# Tuning a helical minibinder against a PadR family regulator

The starting design is a 67-residue minibinder of three helices, set against a PadR family transcriptional regulator from Methanomicrobiaceae.

Target sequence: MDEFDGVLVMLKAAGGRIPGRTAIQKLGYFSTIPGAIGAHYRPHYYGPYSADIAGAIQALVSYGFIEERVETPVAPGSAAAPDWKRYTYSLTADGERLVQRLEKEYASEFREIEEIVSICRDTANLDSKTLSWAAKVHYIQTLEQRGLSHDEIREIARTLNWDLTEDQIDRGVNLLTSLHLS

Starting binder: MTQEEAEAQLAEYFAVFEYIVEHKEEFGEDFENYLAEAFVDILDTVRENGLDYTDDELQARARELEQ

Co-folded model of the target and the binder:
């Protein structure tokens, strides 16, 4: 399915809402690997990123198929802090109707995305940090197309300007094993 | 918005990014999540307003701020 349908299905699989654009990006990354979503991913400052997925989120908000809630939580730092933004995305009633059609039309891809989101929820609580570590590790493994030690993963990550600790690599590998991507 | 307003908004989002870096210990285990979301705000501001910055330039400035 394309990136627009993929975002809708990921939201449905997550129970109708996802807190943050980073979590959507990483769930999308994992969903592209088995071919459930057709989106292009490239390495970025905080790991694999897709402009296709980012553009799909904005379009779906504009069309009224998803809702973007913007919150400005109190910063944990000093009182001079600039305003923070936290984003939460939710399916609308129109979005739910589209998802019901997608479940029939793309049953196999729908089931694959549900499994990915379910594992990421059960293993990592959809935490964008953990999803990002796993995505970075998987991307590195794809570049080398061979078994890599944790030390080799850490060294390659440094060349990409990704700082991964041994604990973060270990947690990323554990999630990838659960996803059957390791 | 005007290009001048968009540049001001971009500067505001870089200030948010810099603040998160400077107060890393106060954000604790949420640091990476807040930092990632702040950088997405930078990217979106540039793309939505057609500002003349490449992704490489934005990433280089973010890396500089993190040091």
């Amino acid at each position: 399915m394309d990136e627009f349908d993929g975002v809708l299905v990921m939201l449905k699989a997550a129970g109708g809402r996802i807190p943050g654009r980073t979590a959507i990006q990483k769930l999308g990354y994992f969903s592209t690997i088995p071919g459930a979503i057709g989106a292009h991913y490239r390495p970025h400052y905080y790991g694999p990123y897709s402009a296709d997925i980012a553009g799909a989120i904005q379009a779906l908000v504009s069309y009224g198929f998803i809702e973007e809630r913007v919150e400005t939580p109190v910063a944990p730092g000093s009182a001079a802090a600039p305003d923070w933004k936290r984003y939460t995305y939710s399916l609308t009633a129109d979005g739910e109707r589209l998802v019901q059609r997608l479940e029939k039309e793309y049953a196999s891809e729908f089931r694959e995305i549900e499994e990915i989101v379910s594992i990421c929820r059960d293993t990592a609580n959809l935490d964008s940090k953990t999803l990002s570590w796993a995505a970075k590790v998987h991307y590195i493994q794809t570049l080398e197309q061979r078994g890599l030690s944790h030390d080799e993963i850490r060294e390659i990550a440094r060349t990409l300007n990704w700082d991964l600790t041994e604990d973060q690599i270990d947690r990323g590998v554990n999630l990838l094993t659960s996803l059957h991507l390791s | 918005m005007t290009q001048e307003e968009a540049e001001a908004q971009l500067a505001e989002y870089f200030a948010v990014f810099e603040y998160i870096v400077e107060h890393k210990e106060e954000f604790g285990e949420d640091f990476e999540n807040y930092l990632a979301e702040a950088f997405v705000d930078i990217l979106d501001t540039v793309r939505e307003n057609g500002l003349d910055y490449t992704d490489d330039e934005l990433q280089a400035r973010a890396r500089e701020l993190e040091q």

The binder's second helix runs across the target's Arg21, Thr22 and Tyr46, with binder Asp41 and Asp44 both forming salt bridges to Arg21. The first helix rests on the loop holding target Pro82 and Trp84, and the third lies along target His44 and Tyr45.

All structures and binding effects here come from computer prediction, and none has been measured. Each round modifies the current lead, initially the starting design, and is compared with it.

## Round 1: Leu35 to Met and Arg63 to Gln

Binder Leu35 only grazes target Tyr45, while binder Arg63 rests against target Tyr45 and Asn161. The pair of substitutions is predicted to be tolerated, and the lead stays unchanged.

Met35 settles against target Tyr46, and Gln63 keeps both neighbors while adding a hydrogen bond to Asn161. Contacts lost elsewhere may offset these additions.

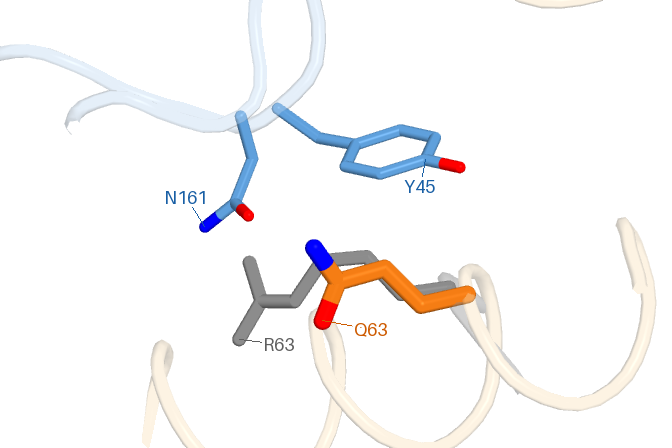
Binder Arg63 to Gln beside target Tyr45 and Asn161, with the old side chain gray, the new one orange and target residues blue. Only one of the repeated predictions is pictured each time, with dashes for its possible hydrogen bonds; the text follows the consensus of the predictions, so the two can differ.

## Round 2: Glu32 to Asp and Glu48 to Arg

Binder Glu32 hydrogen bonds to target Trp133, and binder Glu48 both touches and hydrogen bonds to target Gln58. Predicted affinity holds about level, so neither substitution is kept.

Both new side chains make only glancing contact with those partners, which suggests that neither hydrogen bond is essential.

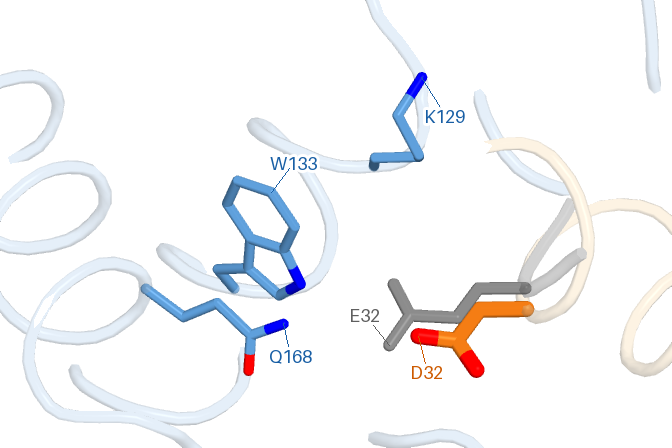
Binder Glu32 to Asp, with target Lys129, Trp133 and Gln168.

## Round 3: Phe27 to Tyr

Binder Phe27 sits against target Pro76 and Trp84. Adding a hydroxyl is predicted to be tolerated, without displacing the lead.

Tyr27 just brushes Trp84, and binder Ile20 also loses contact with that ring. This patch seems to allow some loosening.

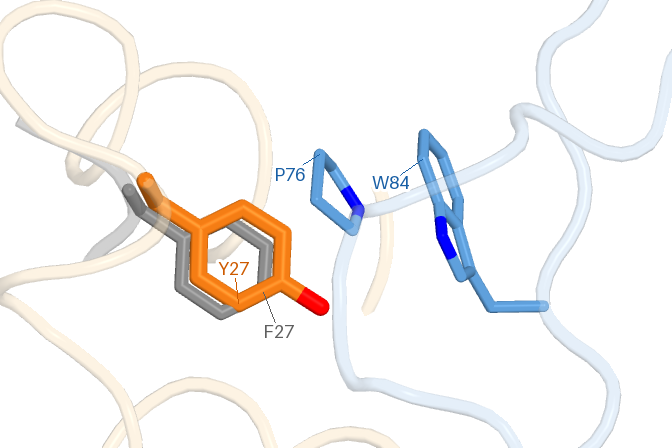
Binder Phe27 to Tyr, with target Pro76 and Trp84.

## Round 4: Glu66 to His

Binder Glu66 makes a hydrogen bond to target Tyr45. The substitution brings no appreciable predicted change and is set aside.

His66 preserves the bond and also leans on the ring, so a polar partner for Tyr45 apparently need not be acidic.

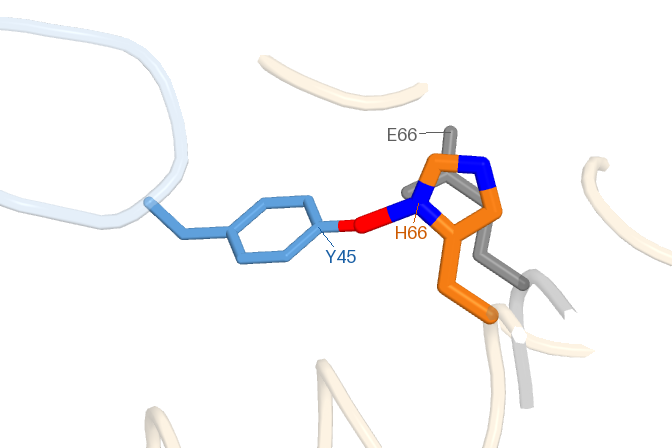
Binder Glu66 to His, with target Tyr45.

## Round 5: Gln59 to Glu

Binder Gln59 lies against target His44 and Tyr45 and hydrogen bonds to the Tyr45 backbone. Swapping amide for acid is predicted to be neutral, and the lead stands.

Glu59 retains only the packing on Tyr45, while binder Glu66 gains a hydrogen bond to target Tyr46. Negative charge alone seems to offer little here.

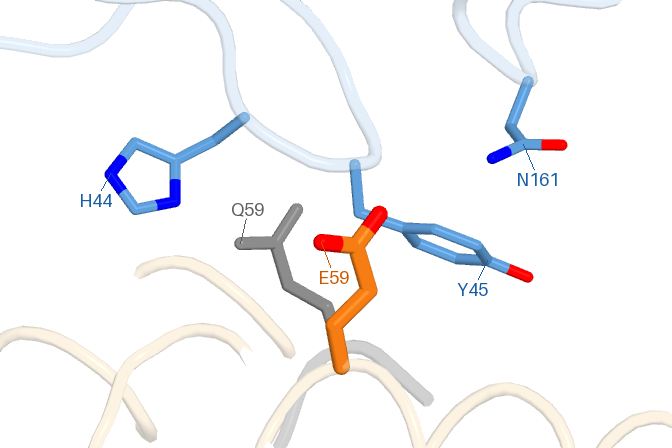
Binder Gln59 to Glu, with target His44, Tyr45 and Asn161.

## Round 6: Ala36 to Ser and Arg63 to Tyr

Binder Ala36 nestles against target Tyr46, and binder Arg63 contacts target Tyr45 and Asn161. Together the substitutions give a predicted gain, and both enter the current lead.

Ser36 stays on Tyr46 and adds a hydrogen bond to target Thr22, while Tyr63 rests on Asn161. Serine offers a hydroxyl for little extra bulk, a plausible benefit, but the credit cannot be divided between the two.

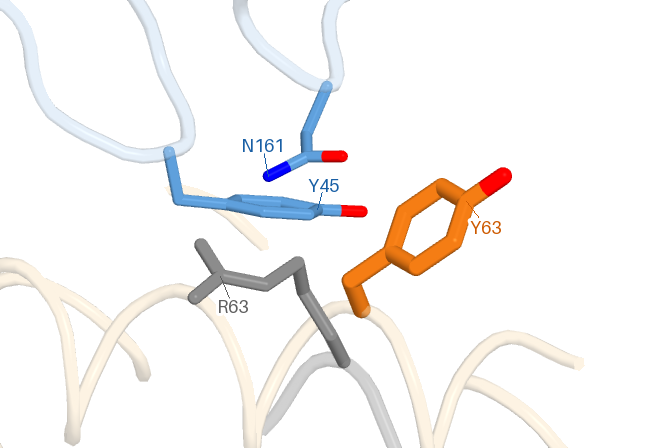
Binder Arg63 to Tyr, with target Tyr45 and Asn161.

## Round 7: Tyr19 to Ser and Glu66 to Asp

In the current lead, binder Tyr19 touches target Ala81 and Pro82 and hydrogen bonds to the backbone of target Pro76. Binder Glu66 still bonds to target Tyr45. This pair is predicted to be advantageous and is carried forward.

Ser19 contacts target Pro82 and Trp84, hydrogen bonding to the latter, and binder Ile20 and His23 also close in on Trp84. Asp66 keeps its bond and now packs against Tyr45. Removing the bulky tyrosine may let the target loop settle on the first helix, though either substitution could be responsible.

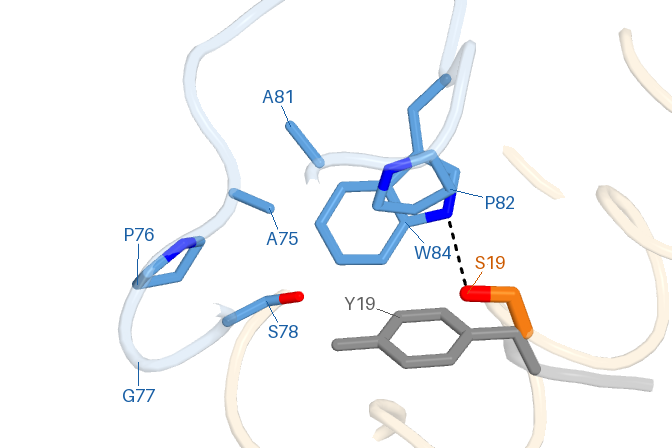
Binder Tyr19 to Ser, with the target loop including Pro76, Ala81, Pro82 and Trp84.

## Round 8: Leu43 to Lys

Binder Leu43 is tucked against target His44 and Tyr49. Predicted affinity decreases sharply, and leucine stays.

Lys43 touches the same two residues, so the contacts alone do not explain the drop. A likely cause is the cost of placing a charged amine between rings that suit a hydrophobic side chain.

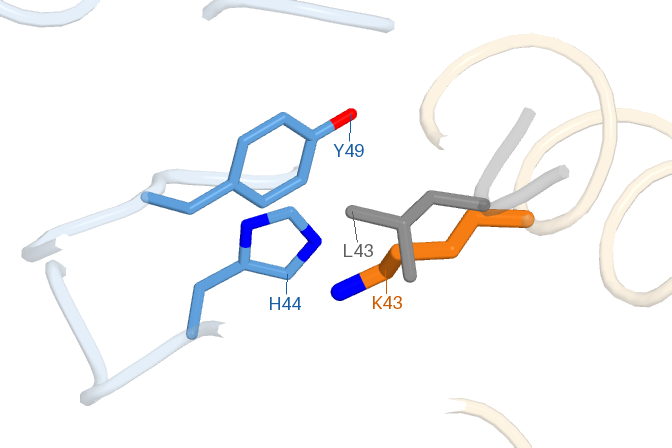
Binder Leu43 to Lys, with target His44 and Tyr49.

## Round 9: Glu48 to Asp

Binder Glu48 lies along target Gln58 and hydrogen bonds to it. Shortening it produces a predicted loss, so the lead keeps glutamate.

Asp48 holds the hydrogen bond but loses the packing. Since arginine was tolerated with hardly any contact, the lost packing is an incomplete explanation. Aspartate's weaker preference for helices may contribute.

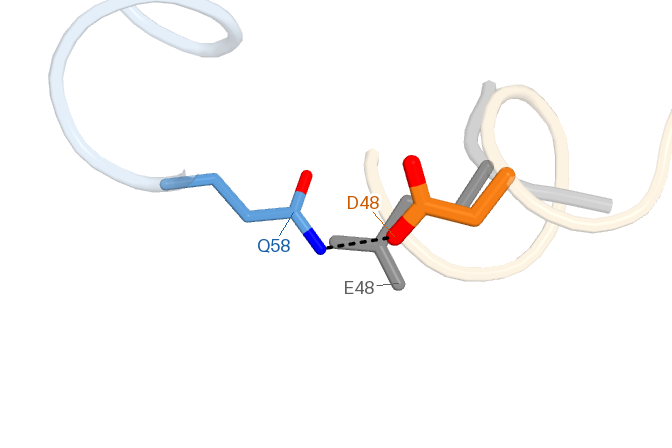
Binder Glu48 to Asp, with target Gln58.

## Round 10: Gln59 to Asp

Binder Gln59 still touches target His44 and Tyr45, but now hydrogen bonds to the backbone of target Leu160. Predicted affinity increases, and Asp59 joins the lead.

Aspartate keeps the packing and hydrogen bonds to both His44 and the Tyr45 backbone. Glutamate brought the same charge to an earlier lead without benefit, so the shorter reach probably places the carboxylate better.

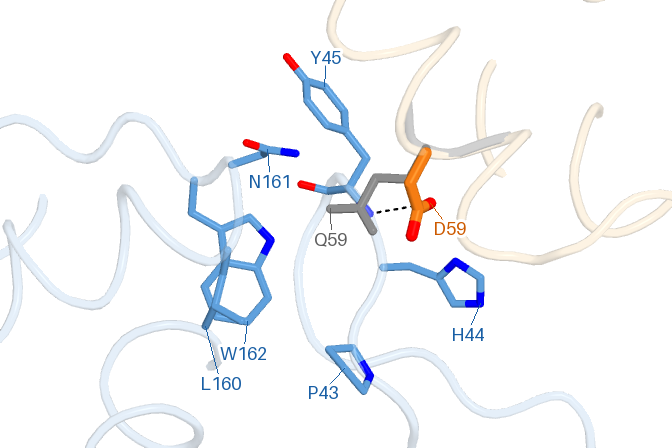
Binder Gln59 to Asp, with target residues including His44, Tyr45 and Leu160.

## Round 11: Tyr34 to Asn and Tyr63 to Phe

Binder Tyr34 spreads over target Pro73, Lys85 and Arg86, and binder Tyr63 now touches target Tyr45 and Asn161. The combination is predicted to be damaging and is dropped.

Asn34 has no lasting contact with the target, whereas Phe63 keeps both partners. The missing ring at position 34 is the likelier cause, although the lost hydroxyl at 63 cannot be excluded.

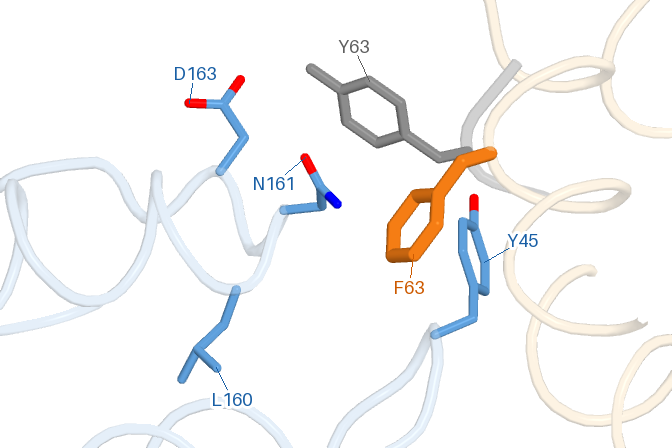
Binder Tyr63 to Phe, with target Tyr45, Leu160, Asn161 and Asp163.

## Round 12: Arg47 to Asn

Binder Arg47 stretches over target Ala51 and Ala54. Asparagine is predicted to be tolerated, leaving the lead as it is.

Asn47 gives up the alanines and hydrogen bonds to target Arg42, apparently an even trade.

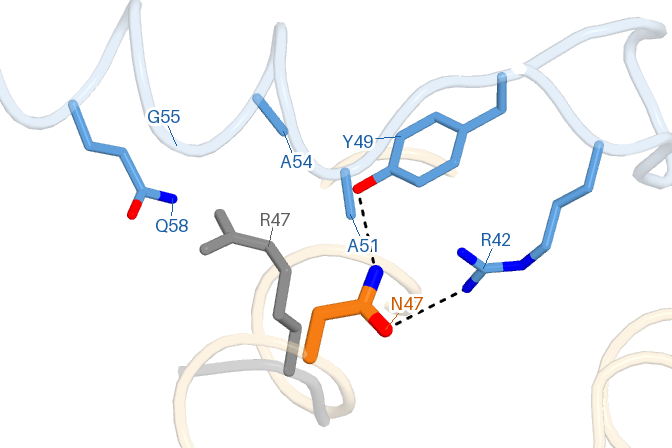
Binder Arg47 to Asn, with target residues including Arg42, Ala51 and Ala54.

## Round 13: Leu35 to Tyr

Binder Leu35 now sits against target Tyr46. The result is a large predicted loss, and the substitution is discarded.

Tyr35 contacts target Tyr45 instead, and binder Asn33 loses a hydrogen bond to target Asp127. Flexible methionine was tolerated in round 1, so a broad, rigid ring may simply fit this space poorly.

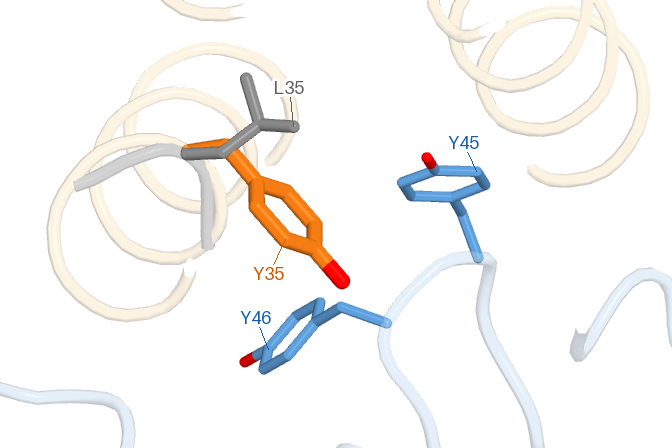
Binder Leu35 to Tyr, with target Tyr45 and Tyr46.

## Round 14: Val40 to His

Binder Val40 touches only target Arg21. Histidine is predicted to be advantageous and becomes part of the lead.

His40 reaches target Gln25 and Tyr49 as well as Arg21. The larger, polar ring probably fills space that valine leaves open, outweighing hydrogen bonds lost by binder Asn33 and Asp44.

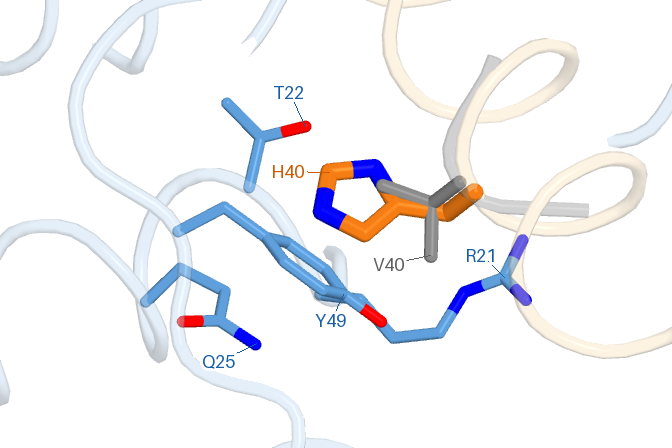
Binder Val40 to His, with target Arg21, Thr22, Gln25 and Tyr49.

## Round 15: Asp41 to Tyr

Binder Asp41 forms a salt bridge with target Arg21 and both touches and hydrogen bonds to target Tyr87. Predicted affinity decreases steeply, so aspartate remains.

Tyr41 lies against both residues but makes neither polar interaction. Packing apparently cannot replace a carboxylate paired with this arginine.

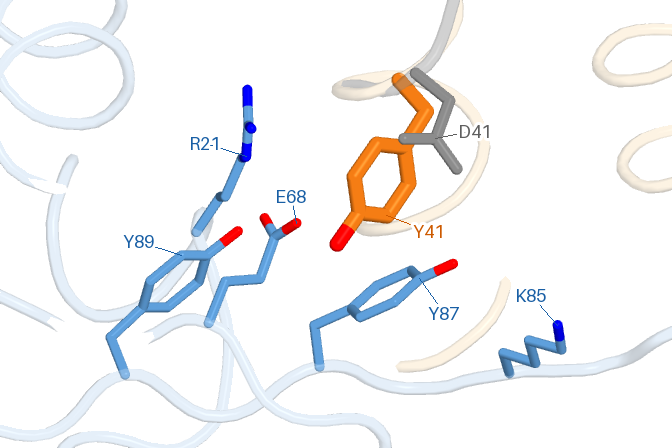
Binder Asp41 to Tyr, with target residues including Arg21, Lys85 and Tyr87.

## Round 16: Glu48 to Lys and Arg61 to Met

Binder Glu48 contacts and hydrogen bonds to target Gln58, while binder Arg61 has no persistent target partner. Predicted binding is essentially unchanged, and neither substitution is adopted.

Lys48 only skims Gln58, Met61 makes no lasting target contact, and binder Asp56 gains a salt bridge to target Arg42. As in round 2, a long basic residue at 48 appears acceptable, though again it comes with a second substitution.

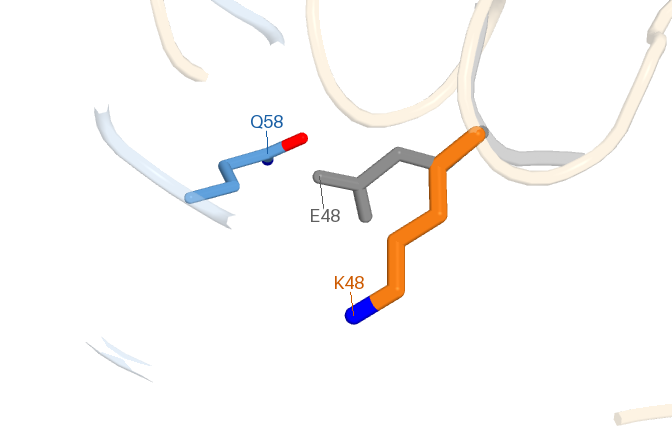
Binder Glu48 to Lys, with target Gln58.

## The resulting design

The best design is the lead from round 14, carrying Tyr19 to Ser, Ala36 to Ser, Val40 to His, Gln59 to Asp, Arg63 to Tyr and Glu66 to Asp. It shows a large predicted gain over the start, and its interface is modelled with confidence.

Final binder: MTQEEAEAQLAEYFAVFESIVEHKEEFGEDFENYLSEAFHDILDTVRENGLDYTDDELDARAYELDQ

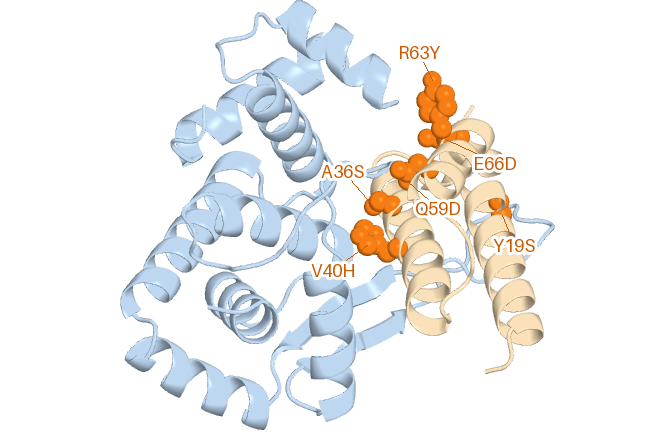
The final complex, with the target pale blue, the binder pale orange and side chains that differ from the start as orange spheres.

## What this target wants from a binder

Around target Arg21, the predictions favor acidic side chains. Binder Glu37, Asp41 and Asp44 all form salt bridges to it, though only Asp41 is tested. Next to them, histidine at binder position 40 is preferred to valine. Against target His44, Tyr46 and Tyr49, they favor aliphatic residues at binder positions 35 and 43.

On the third helix, the predictions favor a short acid at 59, bonding to target His44 and the Tyr45 backbone. Binder Ser36 with Tyr63, and Ser19 with Asp66, are favored as pairs, and the ring of binder Tyr34 is probably worth keeping. Binder positions 27, 32 and 47 accept the alternatives tried, and 48 appears to accept long side chains of either charge.

The predictions argue against tyrosine at binder positions 35 and 41, lysine at 43 and aspartate at 48. Touching the same target residues is no guarantee of equal predicted affinity, because the side chain's size and charge must also suit the site.